# Mutating a nanobody against a Pseudomonas acyl carrier protein

The target is an acyl carrier protein from an unclassified Pseudomonas.

Target sequence: MNATPLAVIADYFLREPNELLPHLHLIDDLGADSLEILEITEALNERLGIDIPERQLAHIRTVGELCALAHSQIR

Starting nanobody, numbered sequentially along the chain: QVQLQESGGGLVQAGGSLRLSCAASGSISSRYVMGWYRQAPGKQRELVAVIVVEATNYADSVKGRFTISRDNAKNTVYLQMDSLRPEDTAVYYCNAEDLYDADIEYWGQGTQVTVSS

The two are predicted to dock like this:
């Protein structure tokens, strides 16, 4: 119940949440490809009970940007 | 502990602008997700804008009109509200949520914004 978006992303990359700094780039720093970004997004939707609009993912570069998008979908 | 105090609300004509401020007491850092929420009479509270470090996101109803920003030196978060509409009338609340622990969350007391036609 108490997972944050950052914690979900960190779990996907097998890192502790405090190792996943918001300025890190998903592709350039963490090595994700486009399929992996979709997988992280599905994990966020499932774990947080939200529905991230997939069309907005093209604008997402960093951990912090994905967190902000996820937070905007939490009610 | 963090205490949040909103200011800058008031009465404004439709089409006008207001800038809300949320001053934080205590140690506020980039570890908090900062947000603005609003609640109109008879409606549920809704997210307006959120900032994670410098990454921002907005409710669809305010995109292009409102801008959230953060001044770490002043320990303050702002909401610039342009092209205001009567539908923006609400009490606006500042919120801080810990980036690592969603159970750690703080709310301000709110500031009234009233937009007249």

Every structure and every effect on binding described here is a computational prediction, not a measurement.

Variant 1. Mutating the nanobody's valine 53 to aspartate, in CDR2, is predicted to be beneficial. Both side chains lie against target Pro22, so the main change is a carboxylate in place of a greasy group, which may suit a partly exposed site. Elsewhere, binder Asn57 gains a hydrogen bond to target Ser72, and binder Asp103 eases away from target Asn2. This variant becomes the running best.

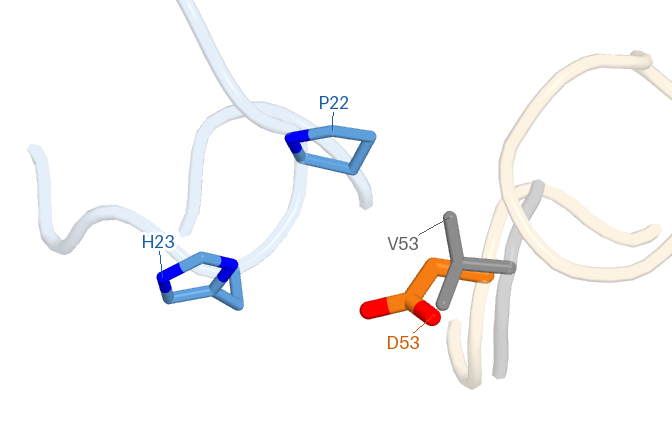
Valine 53 to aspartate beside target Pro22 and His23, with the old side chain in gray, the new one in orange and target residues in blue. Throughout, dashed lines are the polar contacts of just the one model drawn; the text counts only contacts that most of the models share.

Variant 2. Changing glutamate 97 to aspartate, in CDR3, is predicted to be neutral. Glutamate only grazes target Thr4 and His71, and the shorter aspartate grazes just His71, so there seems to be little to lose. The running best is unchanged.

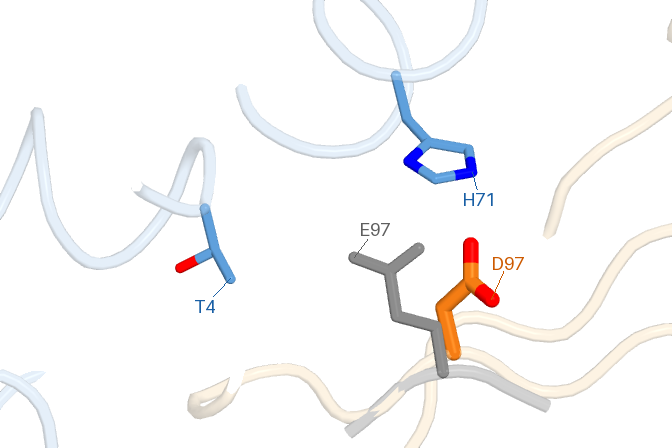
Glutamate 97 to aspartate, with target Thr4 and His71.

Variant 3. With aspartate 53 to histidine and threonine 56 to tyrosine, predicted affinity is lower. The histidine keeps target Pro22 and adds His23, while the tyrosine, like the threonine, only brushes target Ala68. Binder Val52 loses target Gly64, and binder Asn57 loses its hydrogen bond to target Ser72. The larger residues may displace CDR2, though neither can be blamed alone. Both are dropped.

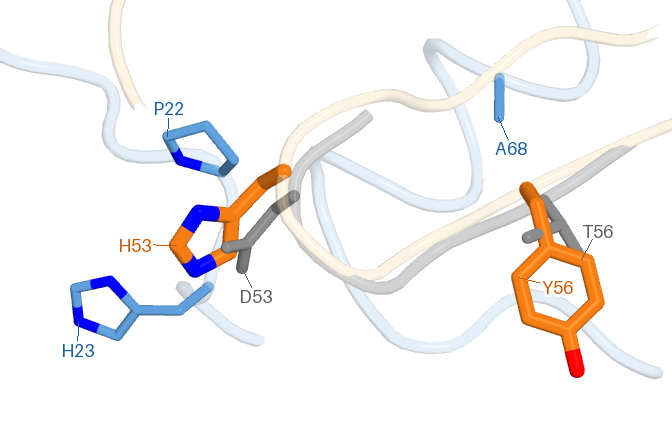
Aspartate 53 to histidine and threonine 56 to tyrosine, with target Pro22, His23 and Ala68.

Variant 4. Alanine 55 to glutamine, together with tyrosine 100 to histidine, gives a large predicted loss. The glutamine meets the same target residues as the alanine, Gly64 and Glu65. The smaller ring at 100 holds target Leu6 and Pro17 but no longer reaches Asn18. Binder Val52 and Leu99 also lose target Gly64 and Pro22, respectively. Either mutation could be loosening the fit, and neither is kept.

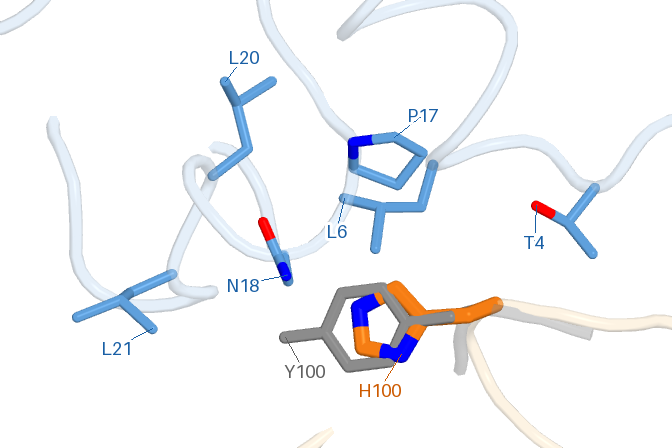
Tyrosine 100 to histidine, with target residues including Leu6, Pro17 and Asn18.

Variant 5. Mutating asparagine 57 to tyrosine is predicted to be deleterious. Asparagine rests against target Ala68, Leu69 and Ser72 and hydrogen-bonds to the serine. Tyrosine gives up that bond and the Ala68 contact, suggesting that a large ring fits poorly against this helix. A new hydrogen bond from binder Tyr37 to target His71 does not compensate, so Asn57 stays.

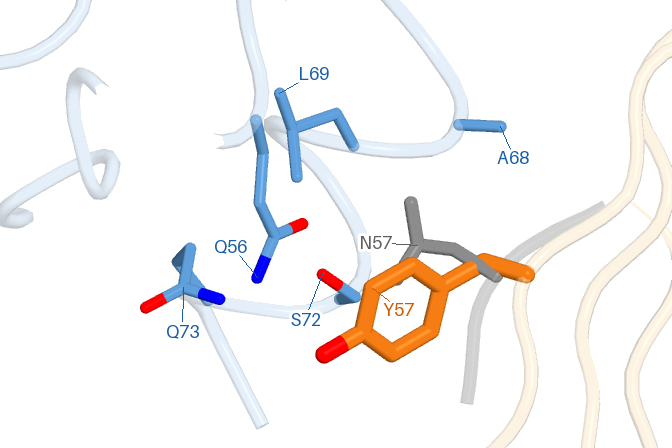
Asparagine 57 to tyrosine, with target residues including Ala68, Leu69 and Ser72.

Variant 6. Valine 50 to tyrosine, paired with aspartate 103 to lysine, is far inferior by the score. Valine sits against target Ala68 and His71, while aspartate hardly meets target Asn2. The mutant cannot be placed reliably on the target, so its contacts offer no explanation. Crowding at 50 is plausible, but the charge reversal at 103 could also matter. The pair is discarded.

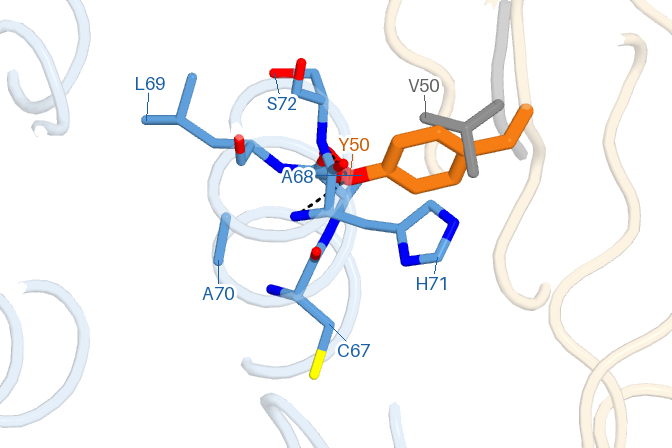
Valine 50 to tyrosine, with target residues Cys67 through Ser72.

Variant 7. Combining glutamate 97 to tryptophan with leucine 99 to glutamine yields a predicted gain. Where glutamate made only glancing contact, the broad indole lies against target Met1, His71 and Ile74. Glutamine keeps the backbone hydrogen bond to target Thr4 and the contact with Leu6, but lets go of Pro22. Binder Val50 gains target Ser72, while binder Val52 loses target Gly64. Filling space at 97 is a likely benefit, although the mutations are not tested apart. Both enter the running best.

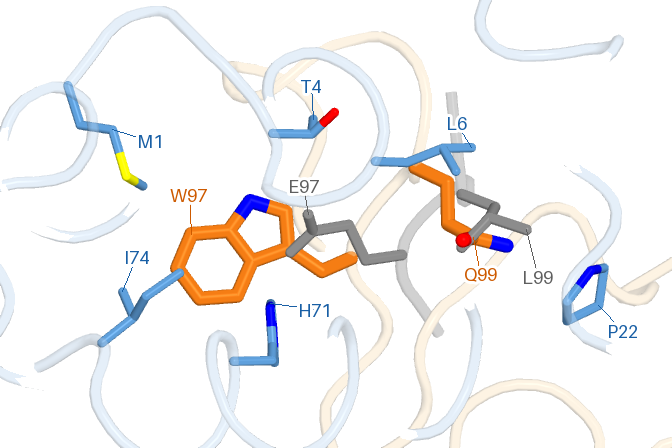
Glutamate 97 to tryptophan and leucine 99 to glutamine, with target Met1, Thr4, Leu6, Pro22, His71 and Ile74.

Variant 8. With valine 33 to isoleucine, in CDR1, and valine 52 to phenylalanine, the nanobody is predicted to bind more tightly. Residue 33 stays against target His71. Residue 52 keeps target Cys67 and trades Ala68 for Pro22 and Gly64, bridging a loop and a helix. Binder Trp97 adds target Thr4 and Pro5, and binder Tyr37 hydrogen-bonds to target His71, though binder Val50 loses target Ser72. Fuller nonpolar packing probably explains the result, and both mutations carry forward.

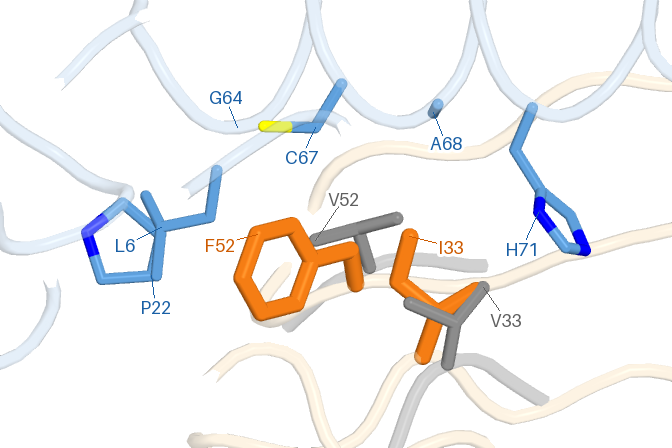
Valine 33 to isoleucine and valine 52 to phenylalanine, with target residues including Pro22, Gly64, Cys67 and His71.

Variant 9. Asparagine 57 to aspartate leaves predicted affinity about the same. The similarly shaped side chains both touch target Ala68 and hydrogen-bond to Ser72, so size may matter more than charge here. The running best retains Asn57.

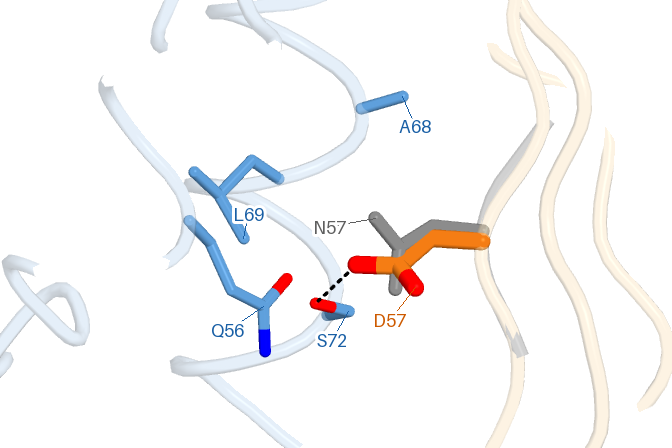
Asparagine 57 to aspartate, with target Gln56, Ala68, Leu69 and Ser72.

Variant 10. Mutating aspartate 53 to glutamate is neutral by the score. The longer acid stays on target Pro22 and reaches His23 with a hydrogen bond. An exposed bond competes with water, which may be why it adds so little. Asp53 remains.

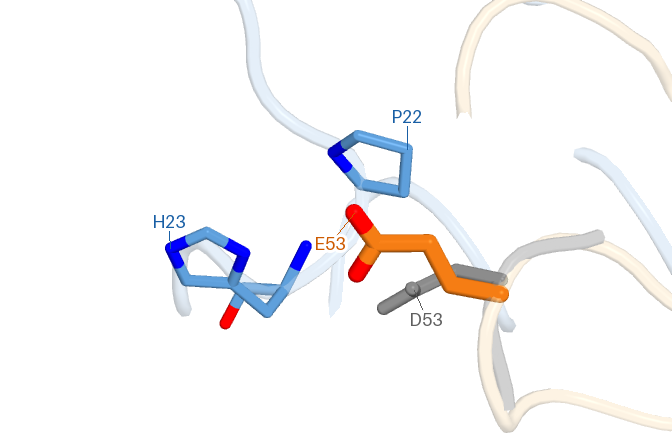
Aspartate 53 to glutamate, with target Pro22 and His23.

Variant 11. Alanine 102 to serine brings no clear predicted change. Serine preserves the contact with target Ala3 and adds a hydrogen bond to the backbone of Asn2. Chain ends are often mobile, so a bond here may be worth little. The mutation is not adopted.

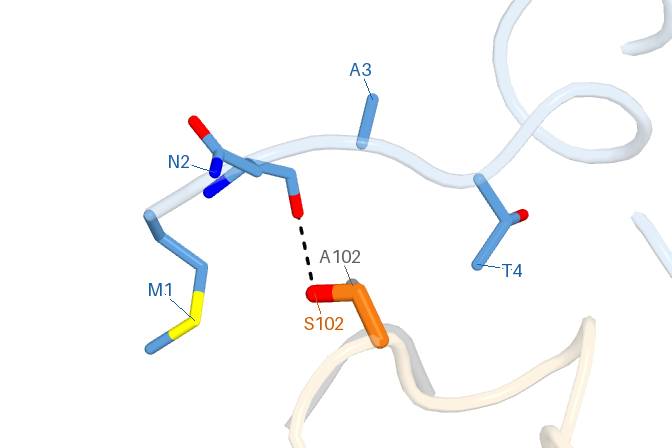
Alanine 102 to serine, with target Met1 through Thr4.

Variant 12. For valine 50 to asparagine, predicted affinity is higher. Valine offers target Ala68 and His71 only nonpolar contact. Asparagine, at a similar size, still touches Ala68 and hydrogen-bonds to its backbone and to His71. These bonds, likely more sheltered than those at the rim, appear to outweigh the loss of the bond between binder Asn57 and target Ser72. Asn50 joins the running best.

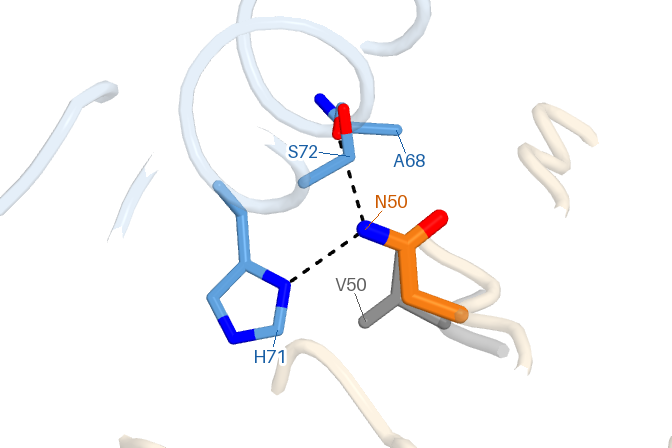
Valine 50 to asparagine, with target Ala68, His71 and Ser72.

Variant 13. Mutating phenylalanine 52 to glycine is predicted to be strongly deleterious. The contacts with target Pro22, Gly64 and Cys67 vanish, leaving a faint touch on Ala68. Binder Ile33 loses target Cys67, and binder Tyr37 and Leu47 lose their hold on target His71, suggesting that the ring supports the wider interface. New contacts, including a salt bridge from binder Asp60 to target Arg55, do not make up for this. Phe52 stays.

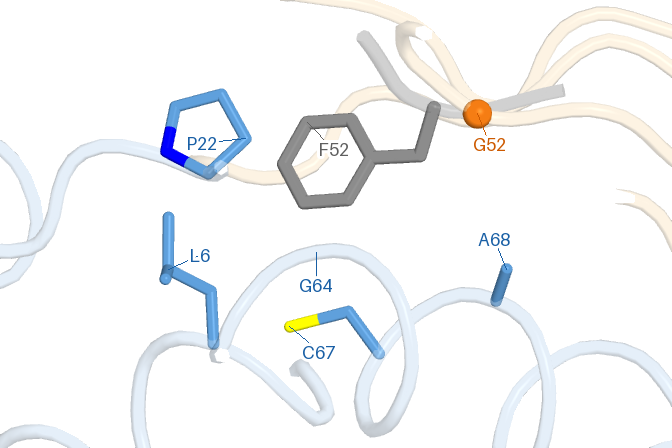
Phenylalanine 52 to glycine, with target residues including Pro22, Gly64, Cys67 and Ala68.

Variant 14. With tyrosine 100 to glutamate and alanine 102 to leucine, the nanobody is predicted to bind much more weakly. Glutamate keeps only target Asn18, abandoning the nonpolar Leu6 and Pro17. Leucine adds target Asn2 to its Ala3 contact, while binder Gln99 loses packing against target Thr4. Replacing a ring with a charge beside nonpolar residues is the likelier cause, but the leucine may contribute. Neither is kept.

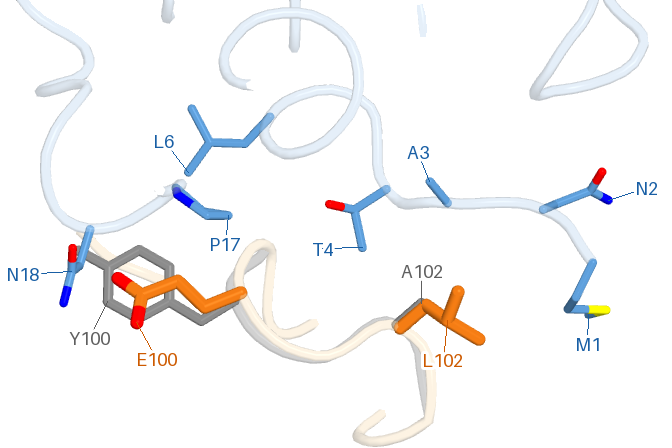
Tyrosine 100 to glutamate and alanine 102 to leucine, with target residues including Asn2, Ala3, Leu6, Pro17 and Asn18.

Variant 15. Asparagine 50 to alanine plus tyrosine 100 to alanine is inferior by the score. Ala50 loses the hydrogen bonds to target Ala68 and His71, and Ala100 leaves target Leu6 and only skims Pro17 and Asn18. Binder Ile33 and Leu47 lose target Cys67 and Ser72, respectively, though binder Arg31 gains a hydrogen bond to target Asn18. Both truncations remove contacts, and their costs cannot be separated. The running best stands.

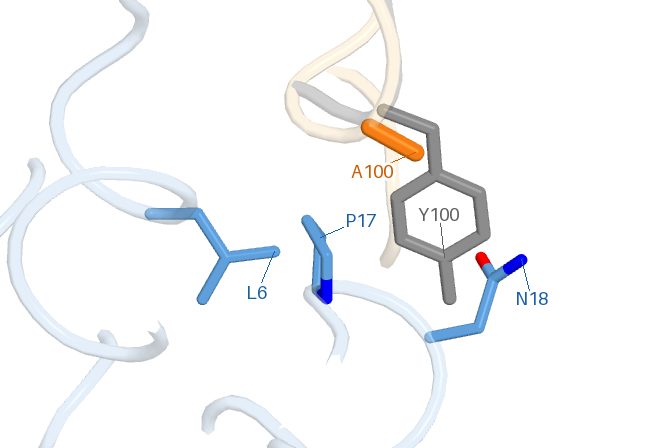
Tyrosine 100 to alanine, with target Leu6, Pro17 and Asn18.

Variant 16. Phenylalanine 52 to methionine is predicted to be neutral. Methionine misses target Gly64 but still spans Pro22 and Cys67, and binder Ser30 now also touches that proline. The site therefore seems to need nonpolar bulk more than an aromatic ring. Phe52 is retained.

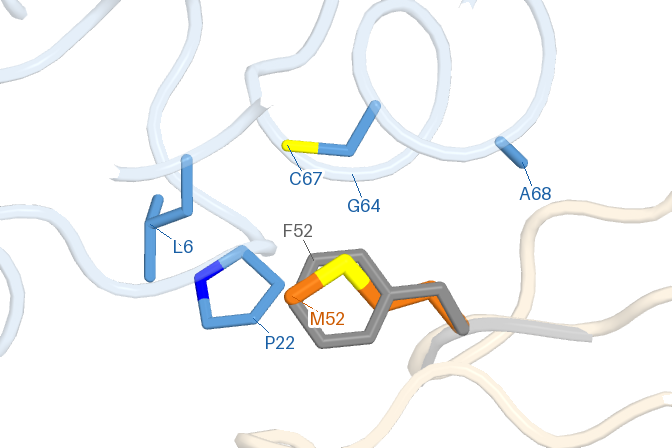
Phenylalanine 52 to methionine, with target residues including Pro22, Gly64 and Cys67.

The best design overall is variant 12, which carries Ile33, Asn50, Phe52, Asp53, Trp97 and Gln99. It is far superior to the start by the score, and its interface is predicted with confidence.

Final sequence: QVQLQESGGGLVQAGGSLRLSCAASGSISSRYIMGWYRQAPGKQRELVANIFDEATNYADSVKGRFTISRDNAKNTVYLQMDSLRPEDTAVYYCNAWDQYDADIEYWGQGTQVTVSS

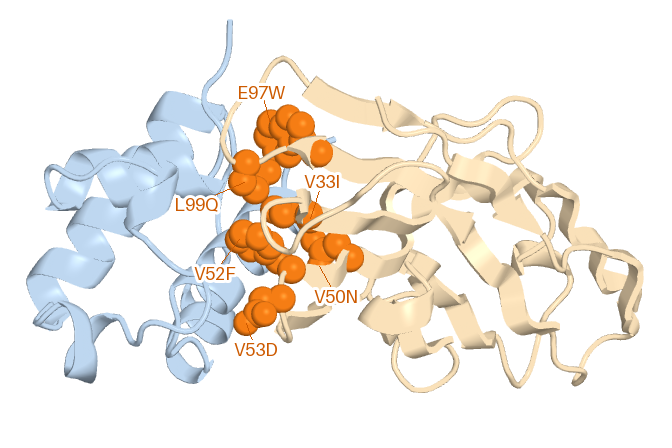
The final complex, with the target in pale blue, the nanobody in pale orange and the side chains that differ from the start as orange spheres.

The predictions favor a binder that covers the target's helix from Gly64 to Ser72 together with the nearby Thr4, Leu6, Pro17 and Pro22. Target His71 is the hub, met by binder Ile33, Tyr37, Leu47, Asn50 and Trp97. The clearest preferences are a compact hydrogen-bonding side chain at binder position 50, a large nonpolar one at 52 between target Pro22 and Cys67, an acid at 53, and asparagine or aspartate at 57. Paired mutations also support tryptophan at 97, alongside Gln99 with its backbone bond to target Thr4, and tyrosine at 100 over target Leu6 and Pro17.

The predictions disfavor emptying position 52 or putting tyrosine at 57. Less certainly, because other mutations came with them, they disfavor tyrosine at 50 and smaller or charged residues at 100. Extra hydrogen bonds at the rim, to target His23 or Asn2, bring no clear predicted gain.